# Shaping a minibinder against glutaredoxin

The starting design is a helical minibinder of 75 residues that lays its second and third helices against the target, a glutaredoxin from an Acidobacteriota bacterium. Every complex here is a computer model, and every binding outcome is a prediction drawn from those models rather than a measurement.

Target sequence: MSSELKQQVEDLIVNNPVHVFMKGTPEWPQCGFSKATCDALRSIDVQFTATNVLEDLDDYRATLLDVAAWPTIPQVFIGGDFVGGCDIVLEMLRNGELEEKIGALTEE

Starting binder: SKKEFIRRVLREIEREYREKGFDVEEPMELLRKAAKVILRRAEENPEITEEDIEEYLRRAMKDLIKEFFGVDPDQ

Modelled complex:
Amino acid sequence: MSSELKQQVEDLIVNNPVHVFMKGTPEWPQCGFSKATCDALRSIDVQFTATNVLEDLDDYRATLLDVAAWPTIPQVFIGGDFVGGCDIVLEMLRNGELEEKIGALTEE
Amino acid sequence: SKKEFIRRVLREIEREYREKGFDVEEPMELLRKAAKVILRRAEENPEITEEDIEEYLRRAMKDLIKEFFGVDPDQ
Repeated sequence: MSSELKQQVEDLIVNNPVHVFMKGTPEWPQCGFSKATCDALRSIDVQFTATNVLEDLDDYRATLLDVAAWPTIPQVFIGGDFVGGCDIVLEMLRNGELEEKIGALTEE
Repeated sequence: SKKEFIRRVLREIEREYREKGFDVEEPMELLRKAAKVILRRAEENPEITEEDIEEYLRRAMKDLIKEFFGVDPDQ
């Protein structure tokens, strides 16, 4: 894990209201869990940014483990907070917490 | 010690998933890295119990198996 990559990851998390680290891109997901995560966000019309971690998977995985204390891909960050991977995001969609978490980004 | 506890939990997890028929080599490599992270956090935060650590490791392994093999190991 490089300190340069950690800083880049932290900047992505802070500077983007909803950010997804995933295998592939939202247009061309390379993993069913990454695709399902994008589909969940789209189902409630959420704008999000994404990082395709496949270009340096081992370094991204190590960096995200250090930052979020979680070893799997995908990983979703909302408002700077790690909210979970695919299963947690799908559960939050089913129980309304995903919409609530997104809605909190526009409240004062 | 929490380090010795973690080693026992990792051996149990490895055995259980191998008995279910999974190729655990890569998932266990990542789980050992996750174990180092949770150990460090538990050393810095005494509120983190051995029960919390075991739950974290078991949930992480389940997700690793799902990511690597595309299946829910409890199905």

From the binder's second helix, Leu30, Val37 and Arg41 rest against the target's Arg61, Leu65 and Ala69. The third helix follows the target loop from Ala69 to Ile73 and also reaches its Lys23, Phe33, Arg61 and Asp87. Each variant is built from, and compared with, the best design so far, called the parent.

## 1. I38Y/D63H

Is I38Y/D63H predicted to bind better or worse than the parent? Better, and both substitutions are carried forward. In the binder's third helix, Asp63 lies against the target's Trp70 and Thr72, close to the like charge of its Asp87. Histidine keeps the packing without that charge, and binder Arg59 now meets Trp70. Position 38, in the second helix, makes no lasting target contact before or after. Relief of repulsion is plausible, but neither substitution can be credited alone.

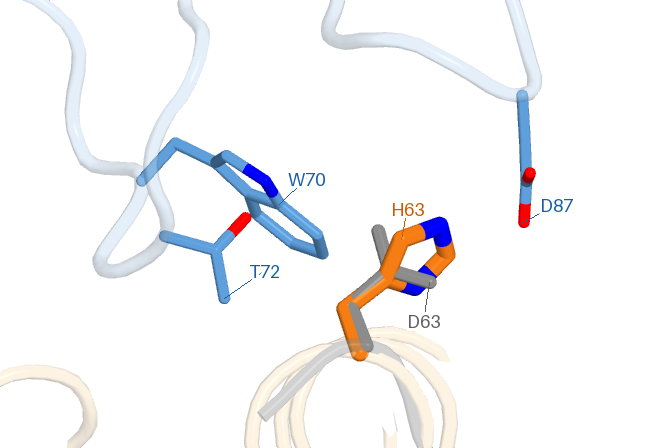
D63H beside target Trp70, Thr72 and Asp87, with the old side chain gray, the new one orange and target residues blue. In every panel, a dashed line is a polar contact in that particular model; the text goes by what most predictions agree on, which may be fewer bonds.

## 2. A60H

Does A60H leave predicted affinity intact? No, it drops sharply. Binder Ala60, in the third helix, nestles against the target's Trp70 and Pro71. With histidine the model finds no reliable binding arrangement, probably because the ring needs more room than this spot offers.

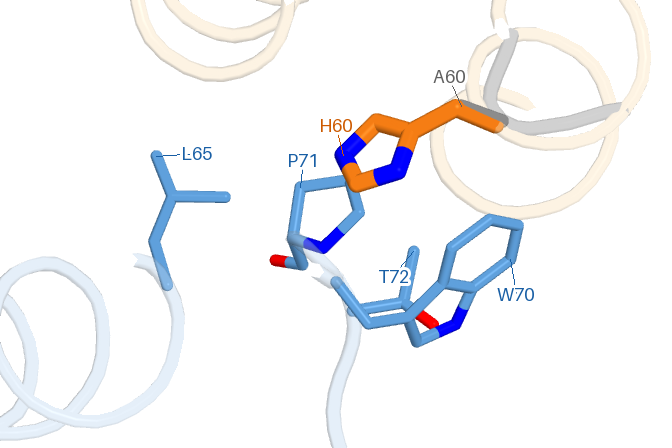
A60H, overlaid on the parent's pose, with target Leu65, Trp70, Pro71 and Thr72.

## 3. K66M

Is K66M likely to strengthen binding? Yes, the prediction improves, and this variant becomes the parent. Binder Lys66, in the third helix, touches the target's Phe33 and forms a salt bridge with its Asp87. Methionine gives up the bridge but stays on Phe33, while binder His63 gains a hydrogen bond to Asp87. A nonpolar side chain may suit the aromatic ring better, with histidine supplying the acid's polar partner.

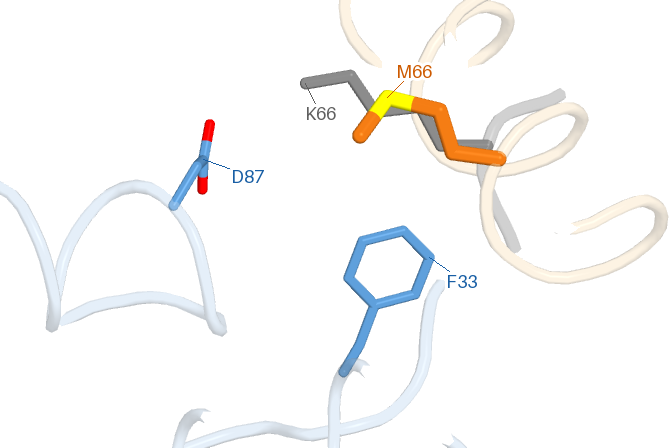
K66M with target Phe33 and Asp87.

## 4. R59K/E67Y

How does R59K/E67Y affect predicted affinity? It falls steeply, and no dependable pose emerges. In the parent's third helix, Arg59 leans on the target's Trp70. Binder Glu67 bridges to the target's Lys23 and Arg61, touches Thr72 and Ile73, and hydrogen-bonds to the Ile73 backbone. Putting a bulky, neutral tyrosine between those positive charges is the likelier cause, though the substitutions are not separated.

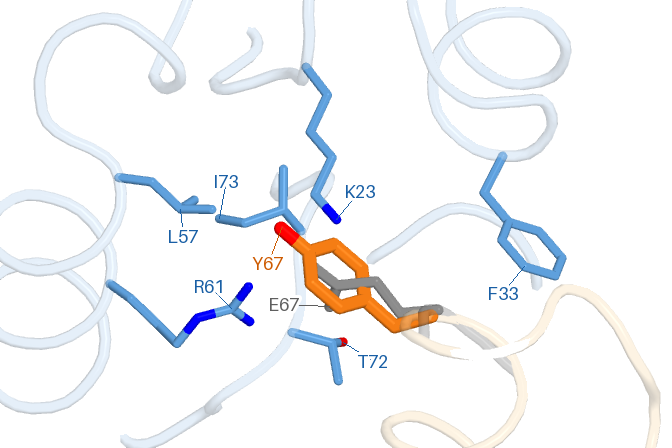
E67Y, overlaid on the parent's pose, with target Lys23, Phe33, Leu57, Arg61, Thr72 and Ile73.

## 5. A60E

Does A60E make modeled binding better or worse? Far worse, with no convincing placement of the binder. Glutamate puts both length and charge where alanine's methyl group meets the target's Trp70 and Pro71. Since histidine also fares badly, crowding is a reasonable shared explanation.

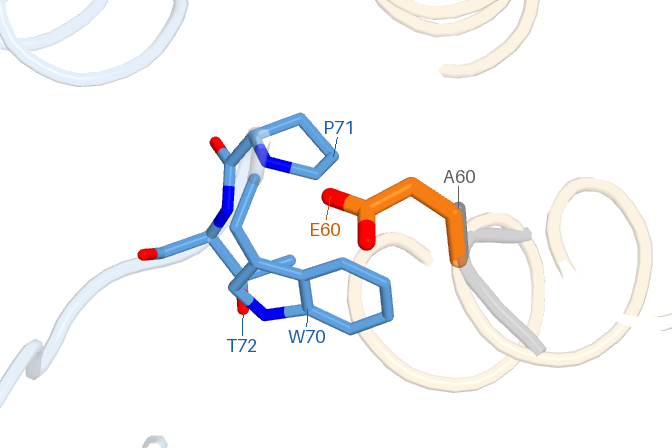
A60E, overlaid on the parent's pose, with target Trp70, Pro71 and Thr72.

## 6. L30N/A60R

Does predicted affinity survive L30N/A60R? No, it drops heavily, and the pose becomes uncertain. Asparagine replaces the binder leucine lying against the target's Arg61, while arginine brings another long side chain to the spot beside its Trp70 and Pro71. The change at position 60 could be enough, but L30N may contribute.

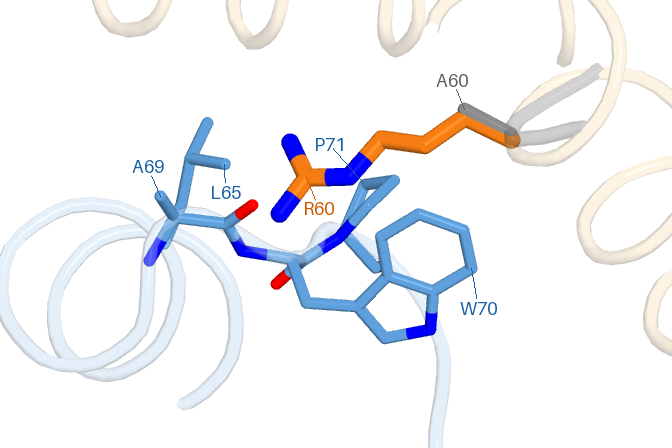
A60R, overlaid on the parent's pose, with target Leu65, Ala69, Trp70 and Pro71.

## 7. R41Y/R59Y

Is R41Y/R59Y expected to strengthen binding? No, it probably weakens it greatly. In the parent, Arg41 reaches from the second helix to touch the target's Ala69 and hydrogen-bond to its Val67 backbone. Tyrosine there loses steady contact. Binder Tyr59 keeps the packing on target Trp70 and adds a hydrogen bond to Asp87. The contacts point toward the loss of Arg41, although this pair cannot prove it.

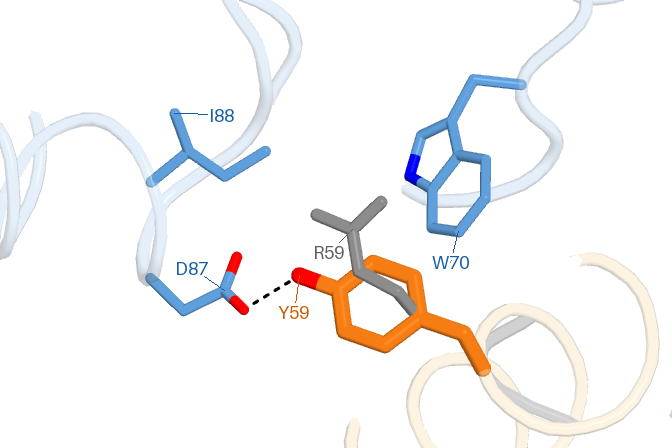
R59Y with target Trp70, Asp87 and Ile88.

## 8. D52E/H63D

What does D52E/H63D do to computed affinity? It decreases. Binder position 52, in the third helix, stays clear of the target with either acid. Asp63 hydrogen-bonds to the target's Trp70, Thr72 and Asp87 backbone, but brings negative charge back beside Asp87. Binder Arg59 and Lys62 gain salt bridges to target Glu91 and Asp87, respectively, while Arg59 leaves Trp70 and binder Ala34 leaves target Leu65. These mixed changes offer no clear cause.

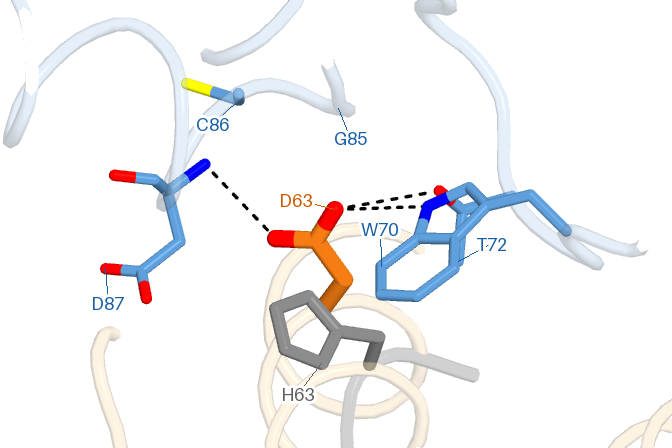
H63D with target Trp70, Thr72, Gly85, Cys86 and Asp87.

## 9. L30A/E67D

Is L30A/E67D predicted to improve or worsen binding? It worsens it greatly. Both binder side chains shorten. Ala30 no longer reaches the target's Arg61. Asp67 keeps the salt bridges to target Lys23 and Arg61 but loses glutamate's packing and its hydrogen bond to the Ile73 backbone. Charge pairing alone seems insufficient, though either substitution could carry the cost.

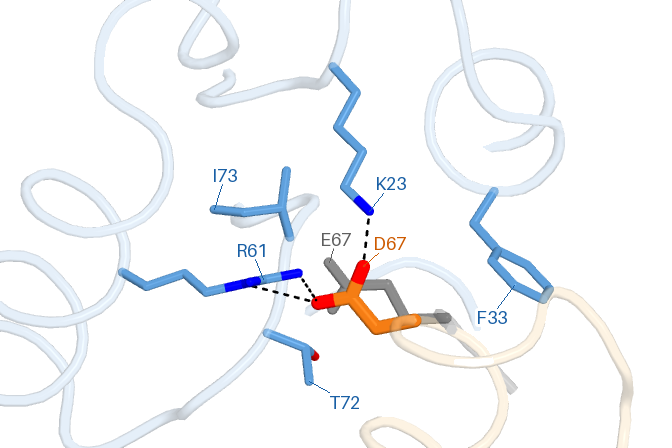
E67D with target Lys23, Phe33, Arg61, Thr72 and Ile73.

## 10. K20R/H63D

Does K20R/H63D preserve predicted affinity? Yes, it is about level, so the parent stays. Binder position 20, in the first helix, has no steady target contact with either residue. Asp63 again hydrogen-bonds to the target's Trp70, Thr72 and Asp87 backbone, and also touches its Gly85. The neighboring salt bridges and packing losses of variant 8 recur, here without a net penalty.

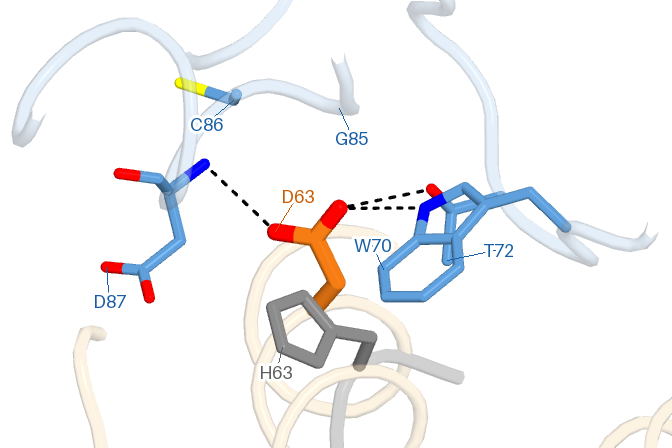
H63D among target Trp70, Thr72, Gly85, Cys86 and Asp87.

## 11. R59L/A60V

Is R59L/A60V likely to tighten binding? No, it is probably neutral, and it is not kept. Binder Leu59 takes over the packing on target Trp70, and Val60 still meets Trp70 and Pro71. Binder Ala34 and Leu64 lose touch with Pro71, perhaps nudged away by valine. Position 60 thus appears to accept a compact nonpolar group, at least alongside Leu59.

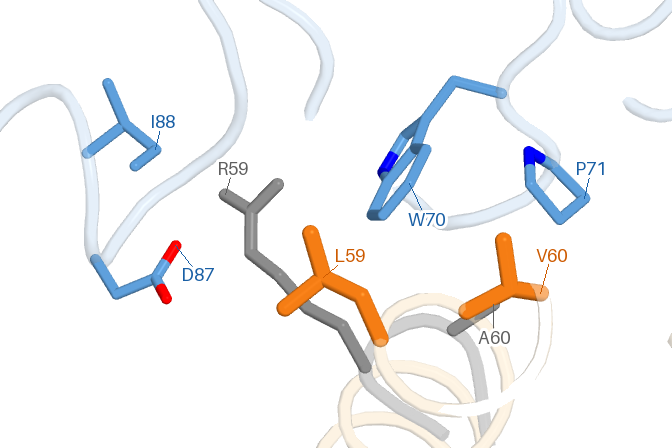
A60V and R59L with target Trp70, Pro71, Asp87 and Ile88.

## 12. H63D

What effect does H63D alone have on predicted affinity? None discernible, and histidine stays. Aspartate's hydrogen bonds and the neighboring salt bridges may offset the lost packing and the like charge of target Asp87. This suggests that variant 8's decline involves D52E, and cautions against crediting variant 1's gain to histidine alone.

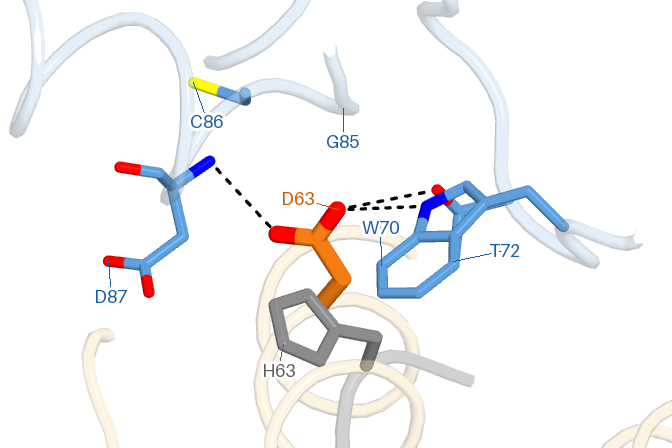
H63D as a single substitution, with target Trp70, Thr72, Gly85, Cys86 and Asp87.

## 13. L64I

Does L64I leave modeled binding better or worse? Better, and it joins the parent. In the binder's third helix, isoleucine covers the target's Pro71 and Thr72 as leucine does, and binder Leu30 now reaches Pro71 too. Moving the side chain's branch point may let the two helices fit more closely around the proline.

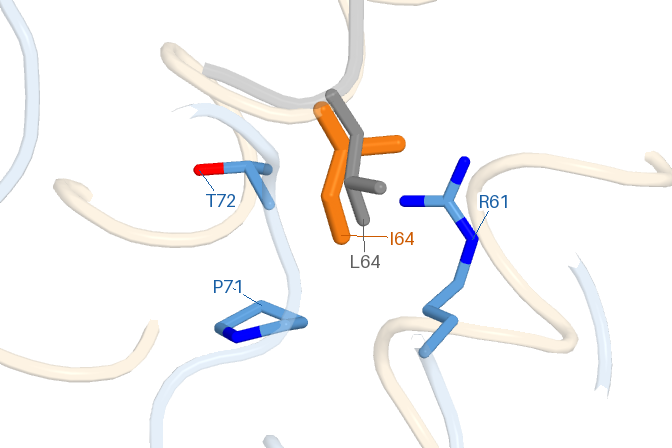
L64I with target Arg61, Pro71 and Thr72.

## 14. E67D

Does E67D leave computed affinity intact? No, it drops. Binder Asp67 retains the salt bridges to target Lys23 and Arg61 and the bond to the Ile73 backbone, and adds a backbone hydrogen bond with Lys23. However, it no longer packs against Lys23 or Ile73, and binder Phe68 replaces Leu30 against target Arg61. With charge unchanged, glutamate's extra reach is the likely advantage.

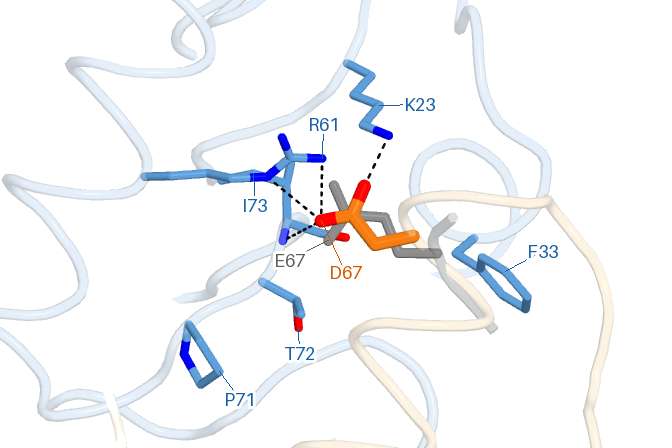
E67D with target Lys23, Phe33, Arg61, Pro71, Thr72 and Ile73.

## 15. A34I/H63Y

Is A34I/H63Y expected to strengthen binding? No, the prediction is far weaker, with no trustworthy pose. In the parent, Ala34 of the second helix fits against the target's Leu65 and Pro71, and His63 lies against its Trp70, Thr72 and Asp87. Both replacements are larger, so either could crowd the interface.

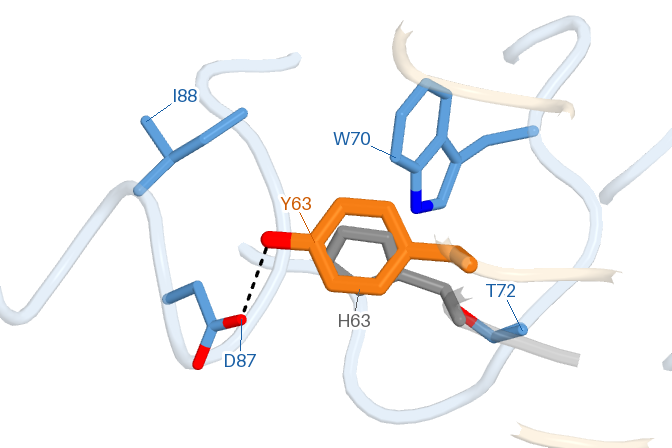
H63Y with target Trp70, Thr72, Asp87 and Ile88.

## 16. F68Y

How does F68Y change predicted affinity? Not discernibly, so phenylalanine remains. Binder Phe68, in the third helix, only grazes the target's Arg61, and tyrosine makes no lasting contact. The added hydroxyl seems to have little to offer at this edge.

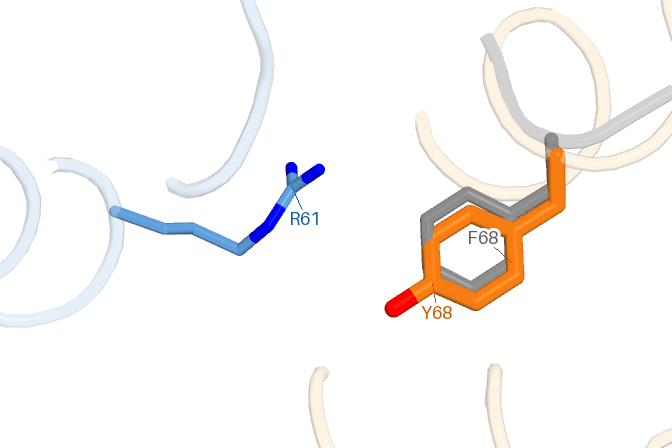
F68Y with target Arg61.

## 17. A34Q

Is A34Q predicted to bind better or worse than the parent? Far worse, and the model cannot place the binder with confidence. Glutamine puts a long, polar side chain where alanine meets the target's nonpolar Leu65 and Pro71. Limited room would explain both this result and the variant containing Ile34.

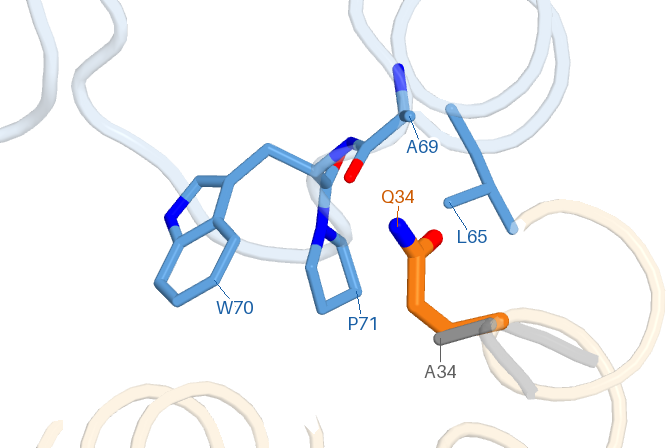
A34Q, overlaid on the parent's pose, with target Leu65, Ala69, Trp70 and Pro71.

## 18. R59V/H63V

Does predicted affinity hold up under R59V/H63V? No, it falls sharply. In this parent, Arg59 forms a salt bridge with the target's Asp87, and His63 hydrogen-bonds to it. Both valines pack on target Trp70, and Val63 on Thr72, but neither engages Asp87. Leaving that acid without these polar partners may explain the loss, which cannot be divided between the substitutions.

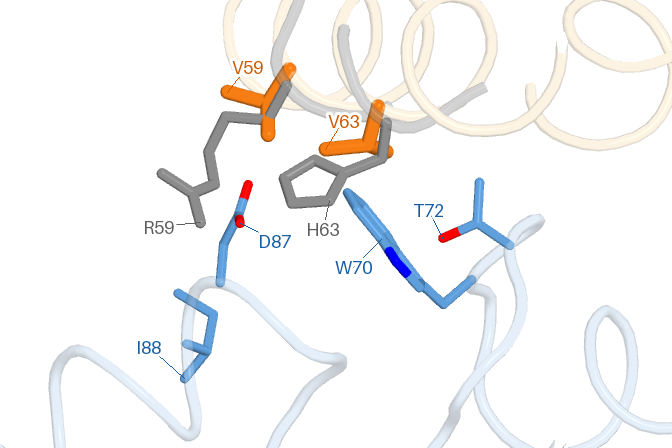
H63V and R59V with target Trp70, Thr72, Asp87 and Ile88.

## What this target wants

The best design is variant 13, carrying I38Y/D63H/L64I/K66M. It is predicted to bind far better than the start, with a confidently modeled interface.

Final binder: SKKEFIRRVLREIEREYREKGFDVEEPMELLRKAAKVYLRRAEENPEITEEDIEEYLRRAMKHIIMEFFGVDPDQ

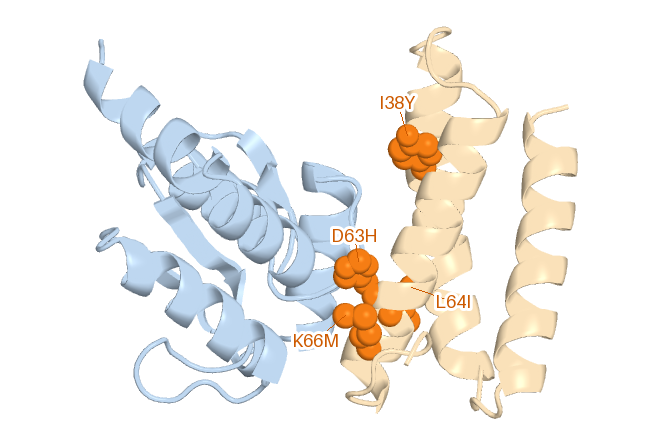
The final complex, with the target pale blue, the binder pale orange and side chains that differ from the start as orange spheres.

The predictions favor a close nonpolar fit around the target's Trp70 and Pro71: alanine at binder position 34, alanine or possibly valine at 60, and isoleucine at 64, supported by Leu30. Binder Val37 and Tyr56 stay against target Ala69 in the final design but are never varied. Methionine at binder position 66 suits the target's Phe33.

Around that center, the models favor Glu67 reaching the target's Lys23, Arg61 and Ile73 backbone, and probably Arg41 reaching its Val67 backbone. Target Asp87 appears to want polar partners, supplied here by binder Arg59 and His63, although aspartate at 63 does about as well with help from its neighbors.

The predictions argue against long or bulky side chains at binder positions 34 and 60, against shortening Glu67, and against making both 59 and 63 nonpolar.